# Editing a minibinder against an eCIS core domain-containing protein

The target is an eCIS core domain-containing protein from Chloroflexota.

Target sequence: MAARGLSDAPRDPENPINPMGETREVTMRIPYRGPIPESTRALLRELADPWLSEIDWERACLHVGTPLARLILRLMPDPIPGVDPAAVTLGRHIFMDPAYWPPDRLPGFLLLVHELVHTRQWREKGIVGFLLAYLKDYWTHPQRYGGVRLEHEAVQIAARVEERWHAMGFPV

Starting binder: MKLTPEDREVIELLQAFVRKFNSNGRRAISALLGDDDDDEVSEELREHLQKNAATLRRMVARLLREVDEEENQ

Folding the sequences together gives this model.
Amino acid sequence: MAARGLSDAPRDPENPINPMGETREVTMRIPYRGPIPESTRALLRELADPWLSEIDWERACLHVGTPLARLILRLMPDPIPGVDPAAVTLGRHIFMDPAYWPPDRLPGFLLLVHELVHTRQWREKGIVGFLLAYLKDYWTHPQRYGGVRLEHEAVQIAARVEERWHAMGFPV
Amino acid sequence: MKLTPEDREVIELLQAFVRKFNSNGRRAISALLGDDDDDEVSEELREHLQKNAATLRRMVARLLREVDEEENQ
């Protein structure tokens, strides 16, 4: 019998017939608002722990494809002119472009690591401190975005996490 | 658009930034630049920071207006 009803009806993520595939898909559906998914937190513990701690990712709140996320990503200024940002971090909140979802695949994972560095920087510097430090570097260096030390830190940590991802043999 | 508590936390963060910078902006910039630094570079940087803060305030206001319009649909 055709599975027409299964494709059109709400699915029970606890269904024993196909629990793993449908559970993962339902858990990671867009729009998504909530904590970093558990499978992704497990990867963070394995790959990012020396540079990021559980306080950085346990408190984080992801917003992917929600109405507010779409507005923020559209309206925030482009640090690189003509290139829309793939993500924006405001405090503990991370707004991600749906193209990078889910975050347990390499492109979304590295983007998430990058933004988690920003959540730590927000926590350490506060609202005004983060934005002023960012703007000070941006305007005092000819490279603009490339001169921002807050971005340089995030890029370096993401690069080290990427090295460990490949060393551990995780798929891209 | 229906705002969740998490969405309102973000909105409140942006509003707090605008309010805090408006009422304490000169003091915040001076703390970042230091009290004994009064050269021309520091004044030029101060002007850029003020302009960018004004731009951010306008963008937040536009975002808040679009949220209000969507809620009133």
């Amino acid at each position: 019998m055709a599975a027409r009803g299964l494709s059109d009806a709400p699915r029970d993520p606890e269904n024993p017939i196909n629990p793993m595939g449908e559970t993962r898909e339902v858990t990671m559906r867009i729009p998504y608002r909530g904590p970093i998914p558990e499978s992704t937190r497990a990867l963070l513990r394995e790959l990012a722990d020396p540079w990021l701690s559980e306080i950085d990712w346990e408190r984080a709140c992801l917003h992917v494809g929600t109405p507010l996320a779409r507005l923020i990503l559209r309206l925030m200024p482009d640090p690189i002119p003509g290139v829309d940002p793939a993500a924006v971090t405001l405090g503990r909140h991370i707004f991600m472009d749906p193209a990078y979802w889910p975050p347990d695949r390499l492109p979304g994972f590295l983007l998430l690591v990058h933004e988690l560095v920003h959540t730590r920087q927000w926590r350490e510097k506060g609202i005004v401190g983060f934005l002023l430090a960012y703007l000070k570097d941006y305007w005092t260096h000819p490279q603009r975005y490339g001169g921002v030390r807050l971005e340089h830190e995030a890029v370096q940590i993401a690069a080290r996490v990427e090295e460990r991802w490949h060393a551990m043999g995780f798929p891209v | 658009m229906k705002l969740t508590p998490e969405d309102r936390e973000v909105i409140e963060l942006l509003q707090a930034f605008v309010r805090k910078f408006n009422s304490n902006g000169r003091r915040a910039i001076s703390a970042l630049l230091g009290d004994d630094d009064d050269d021309e570079v520091s004044e030029e940087l101060r002007e850029h920071l003020q302009k960018n803060a004004a731009t951010l305030r306008r963008m937040v206001a536009r975002l808040l207006r679009e949220v209000d319009e969507e809620e009133n649909q």

All structures and binding outcomes here come from computed predictions, not measurements.

## Round 1: E6D/I11T/L33T

The predicted outcome of E6D/I11T/L33T was a loss of affinity. In the starting binder's first helix, E6 lay against target C61, I11 grazed target L68, and L33 leaned on target K136. The variant could not be placed reliably on the target. Shorter or more polar side chains may have weakened these contacts, but no single edit could be blamed.

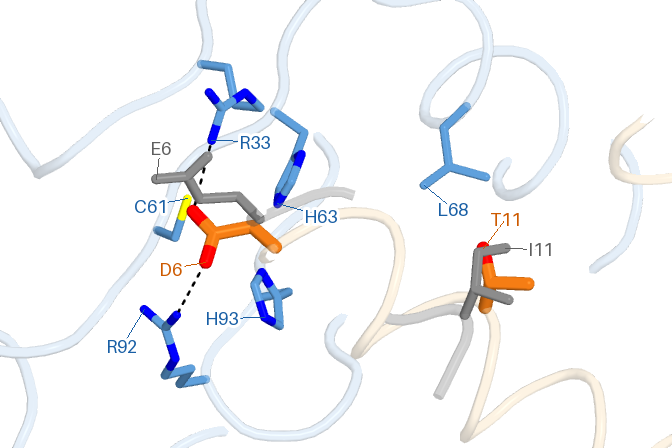
E6D and I11T near target R33, C61 and L68, with old side chains in gray, new ones in orange and target residues in blue. Dashes in these pictures mark polar contacts in a single prediction; a bond that most other predictions lack is treated as absent in the text.

## Round 2: V67A

The binder with V67A was predicted to underperform the starting design. V67, late in the second helix, had only brushed target L71, yet with alanine the model found no dependable binding position. So faint a contact did not explain the loss.

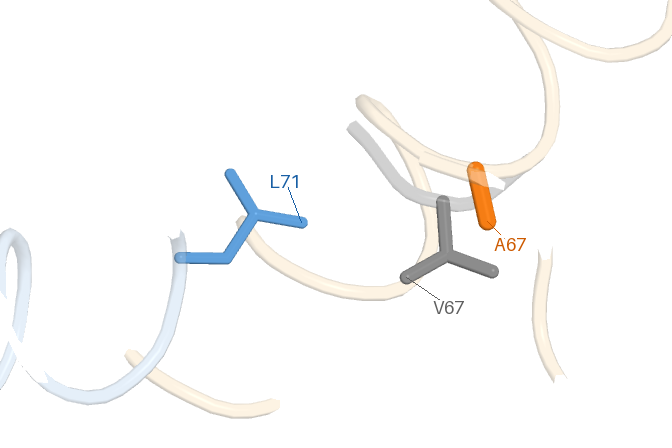
V67A beside target L71, with the variant laid onto the earlier design's pose.

## Round 3: E9D/L14R

After E9D/L14R, the binder was expected to hold the target more loosely than the starting design did. In the first helix, E9 had formed a salt bridge with target R92 and a hydrogen bond with H93, while L14 rested on target L90. The variant's placement was uncertain. Aspartate has less reach and arginine brings charge to a nonpolar contact, so either could have hurt.

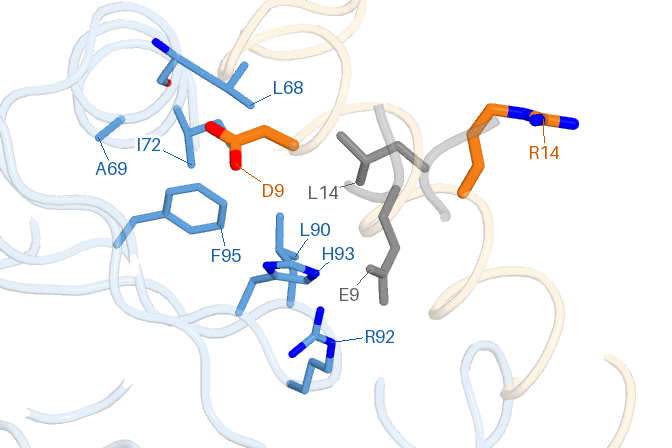
E9D and L14R near target L90, R92 and H93, with the variant laid onto the earlier design's pose.

## Round 4: D7E

Carrying D7E, the binder formed a stronger predicted interaction than the starting design. This first-helix position kept its salt bridge to target R33 and its contact with L68, and the longer glutamate also lay against R33. The extra methylene probably let it pack while still pairing charges. Elsewhere, binder R62 no longer sat close to the like-charged target R74. D7E was carried forward.

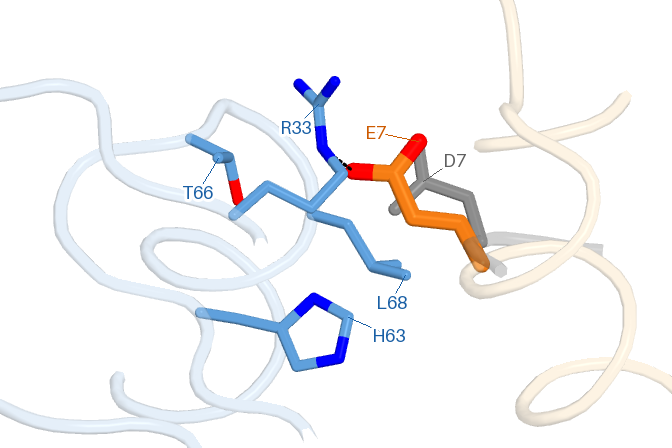
D7E among target R33, H63, T66 and L68.

## Round 5: T4V/H48K

The binder with T4V/H48K was a stronger predicted hit than the best design so far. In the N-terminal loop, valine kept threonine's contact with target R33, and replacing a hydroxyl with a methyl may have suited the arginine's nonpolar stem. In the second helix, H48 had grazed target W139, whereas K48 found no lasting partner. Their effects could not be separated, and both edits were kept.

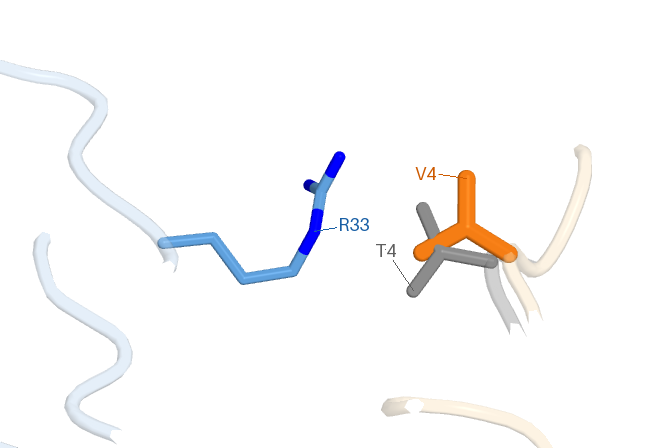
T4V beside target R33.

## Round 6: K20E/N52T

With K20E/N52T, predicted engagement of the target was enhanced. Position 20 in the first helix touched target V128 before and after its charge was reversed. In the second helix, N52 had packed against target L135 and W139; T52 kept L135 and hydrogen-bonded to W139. Threonine's methyl and hydroxyl plausibly suited this mixed surface, though neither edit was tested alone. Binder F21 also gained contact with target L132, while binder L56 lost target L131. Both edits were carried forward.

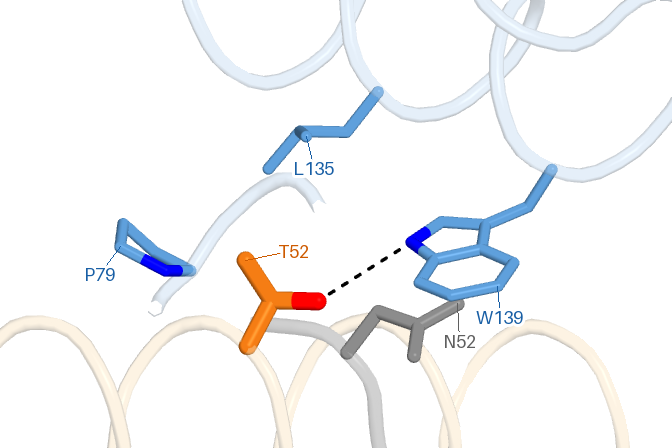
N52T among target P79, L135 and W139.

## Round 7: A28Q/L56V/L63I

For A28Q/L56V/L63I, the prediction was a gain of affinity. In the first helix, Q28 settled against target V128, which alanine had only skimmed. In the second, V56 retained target P79 and recovered L131, while I63 kept target L71 and L75 and exchanged I72 for M76. Binder V10 also picked up target L68, and binder V60 reached target M76. The beta-branched residues may have seated the helix better on this hydrophobic surface, but the credit belonged to the set, and all three were kept.

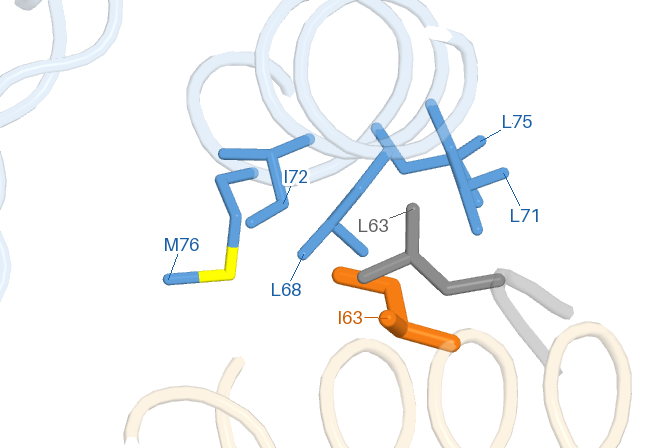
L63I among target L71, I72, L75 and M76.

## Round 8: V67A

On this newer background, the binder with V67A was predicted to underperform the best design so far. Valine's light touches on target L68 and L71 vanished. Farther away, binder V10, F21 and I29 lost target L68, V128 and L132, respectively, although other contacts formed. Together with round 2, this suggested that V67 helped position the helices despite hardly meeting the target.

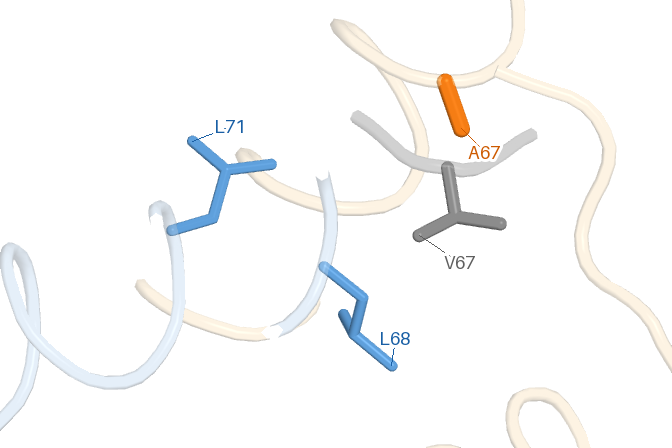
V67A near target L68 and L71.

## Round 9: L13Y/L32E/I63F

After L13Y/L32E/I63F, the modelled binder held on more loosely than the best design so far. Each new residue kept the old contacts and added more: Y13 reached target L90 and G91, E32 reached A133, and F63 reached I72. However, binder V10 lost target L68, and binder T55 and V56 left target P79. The bulky rings may have displaced the helices, or the new charge may have suited target L132 poorly.

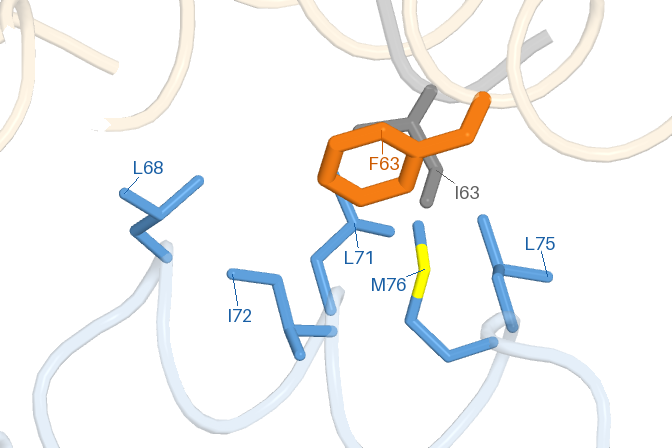
I63F among target L71, I72, L75 and M76.

## Round 10: S42R/V67A

Carrying S42R/V67A, the binder formed a weaker predicted interaction than the best design so far. Position 42 in the second helix had no persistent target contact as either residue. A67 again lost touch with target L68 and L71, and binder F17 and F21 came away from target V128. Since V67A had lowered the prediction alone, it could account for this result without S42R.

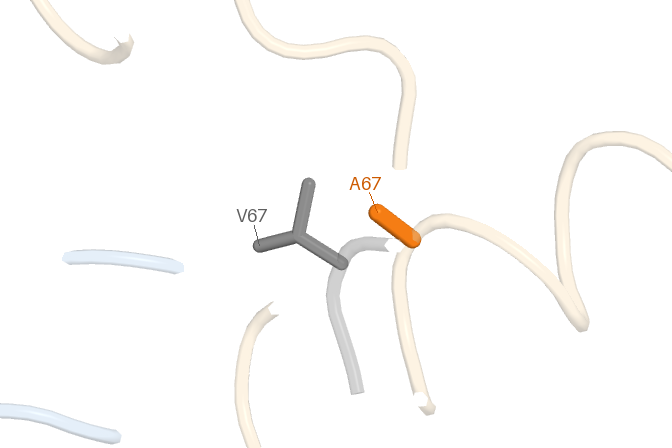
V67A, with the old binder laid onto the new pose and no target residue close enough to draw.

## Round 11: M1G/E44R

The binder with M1G/E44R was a weaker predicted hit than the best design so far. The N-terminal methionine had covered target P67 and L68, which glycine, lacking a side chain, did not. Position 44 in the second helix stayed off the target before and after. Lost hydrophobic cover was the more direct explanation, though the charge reversal could also have mattered.

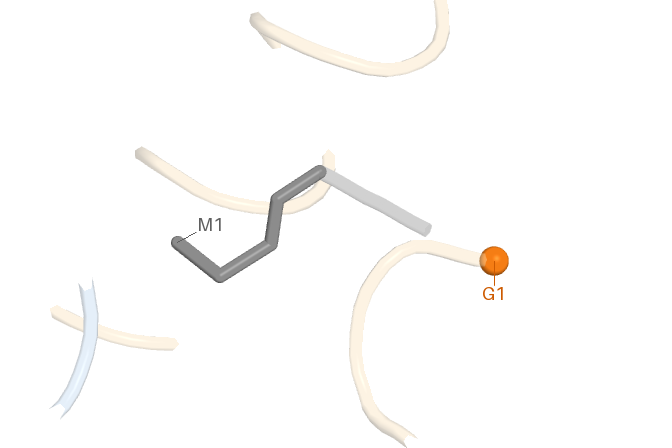
M1G, with the old binder laid onto the new pose and no target residue close enough to draw.

## Round 12: L45I

With L45I, predicted engagement was impaired. L45 in the second helix had rested on target T140, and isoleucine kept that contact while adding W139. The contacts did not explain the decline. Isoleucine's lower helix propensity or different shape may have been a cost at this site.

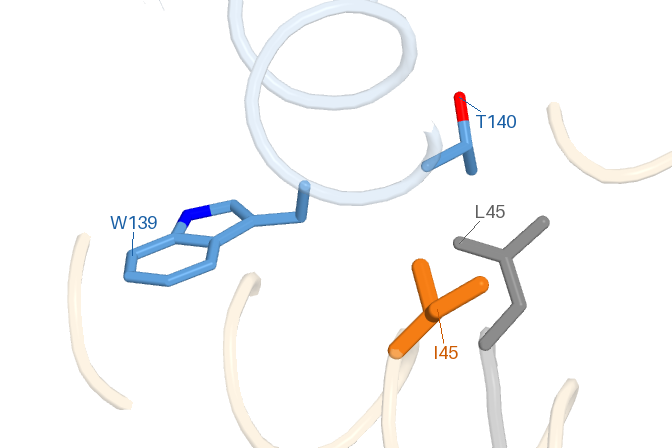
L45I beside target W139 and T140.

## Round 13: E70I

For E70I, the prediction was essentially no change in affinity. Neither residue at this position near the end of the second helix made lasting contact, so the added hydrophobic surface apparently had nothing on the target to cover. Binder I63 gained target I72 without evident benefit. The edit was not kept.

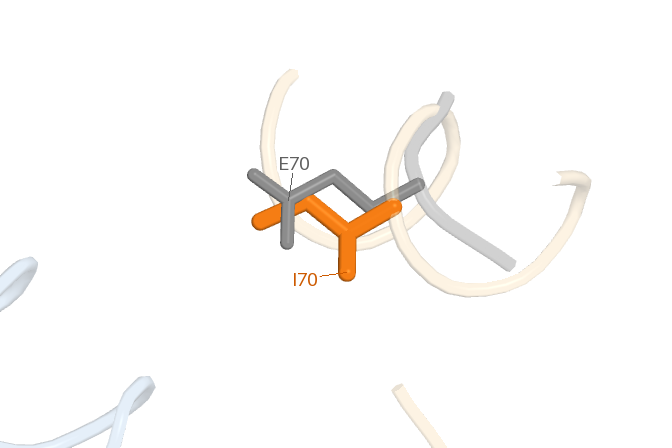
E70I, with no target residue close enough to draw.

## Round 14: V56T

The binder with V56T was predicted to roughly match the best design so far. Threonine preserved valine's contacts with target P79 and L131 and added I80, while binder E6 gained a salt bridge to target R33. The two side chains have similar shapes, suggesting that fit mattered more here than strict hydrophobicity. V56 was retained.

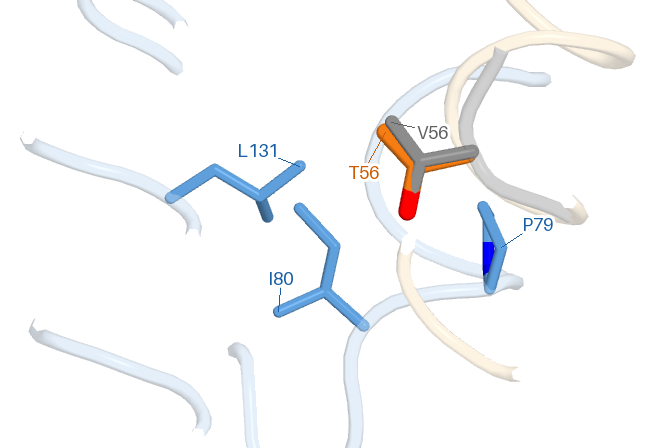
V56T among target P79, I80 and L131.

## Round 15: E7R/L32D/V60L

After E7R/L32D/V60L, the binder was expected to hold on far more loosely than the best design so far. Previously, E7 lay against target R33 and L68, L32 against L132 and K136, and V60 against M76. No trustworthy pose emerged for the variant. Arginine would plausibly repel target R33, aspartate would remove nonpolar packing, and leucine might crowd target M76, but their shares of the loss were unknown.

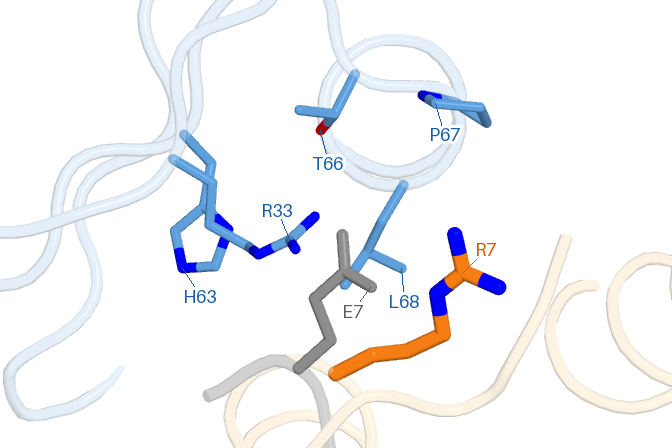
E7R near target R33, H63 and L68.

## Round 16: L32Q/I63M

Carrying L32Q/I63M, the binder formed a far weaker predicted interaction than the best design so far. Q32 still touched target L132 but lost both the packing and the backbone hydrogen bond to K136. M63 kept target L71 and gained I72, but let go of L75 and M76. Binder T55 and V56 also left target P79. Both helices thus gave up contacts, which probably contributed to the large drop.

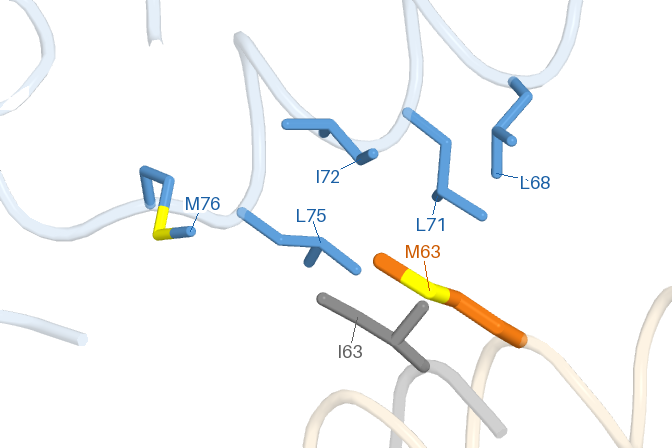
I63M among target L71, I72, L75 and M76.

## Round 17: E6Q/A53T/R62L

The binder with E6Q/A53T/R62L was a weaker predicted hit than the best design so far. Q6 kept target C61. In the second helix, T53 lost alanine's faint contacts with target L131, L132 and L135. L62 removed a positive charge near target R74 but only grazed L75, where arginine had packed. Binder T55, V56 and M59 all lost target P79, suggesting a helix shift that outweighed any relief from repulsion.

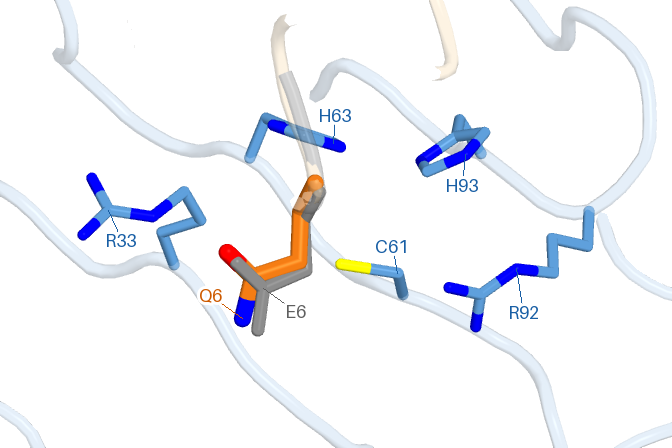
E6Q near target R33, C61 and H93.

## Round 18: E9D/E20P

With E9D/E20P, predicted engagement was impaired. D9 kept the salt bridge to target R92 but lost the hydrogen bond and packing with H93, consistent with its shorter reach. P20 lost target V128, and nearby binder F17 lost target I127 and V128. Proline may have distorted the first helix, so either edit could have contributed.

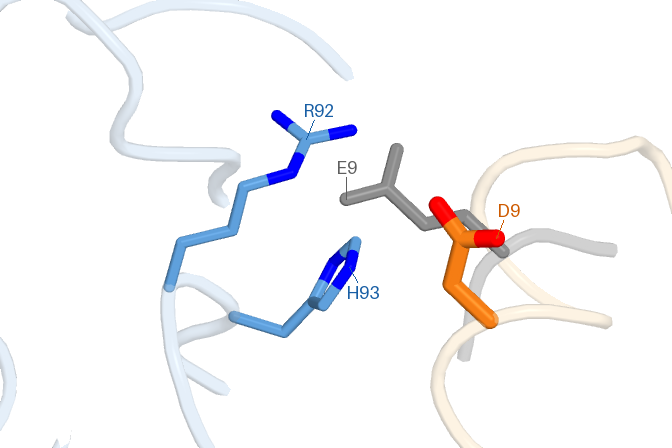
E9D beside target R92 and H93.

## The best design and what the target wants

The best design overall came from round 7 and was predicted to bind far better than the start, with a confidently modelled interface. It carried T4V/D7E/K20E/A28Q/H48K/N52T/L56V/L63I.

Final binder: MKLVPEEREVIELLQAFVREFNSNGRRQISALLGDDDDDEVSEELREKLQKTAATVRRMVARILREVDEEENQ

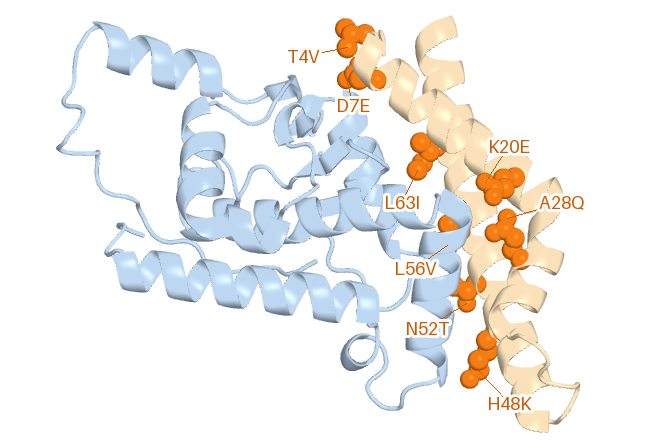
The final complex, with the target in pale blue, the binder in pale orange and side chains that differ from the start as orange spheres.

The predictions favored glutamates early in the first helix. Binder E9 paired with target R92 and H93, and binder E7 lay against target R33 and L68. D7E was the only edit shown to help by itself, although its salt bridge was absent from the final model.

Much of the remaining interface favored well-fitted nonpolar side chains. Binder M1 and V10 covered target L68, binder L13, L14 and F17 met target L90, W122, I127 and L131, and binder I29 and L32 covered target L132. On the second helix, binder L45, L49 and T52 lay along target L135, K136 and T140. Binder V56, M59, V60 and I63 spanned target L71, L75, M76 and P79, with threonine also tolerated at position 56.

The clearest edits to avoid were V67A and L45I, each of which lowered predicted binding alone. Combined edits argued less directly against aspartate at 9, arginine at 7, polar residues at 32, phenylalanine or methionine at 63, glycine at 1 and proline at 20. Overall, the predictions favored keeping both helices seated over adding contacts at any one residue.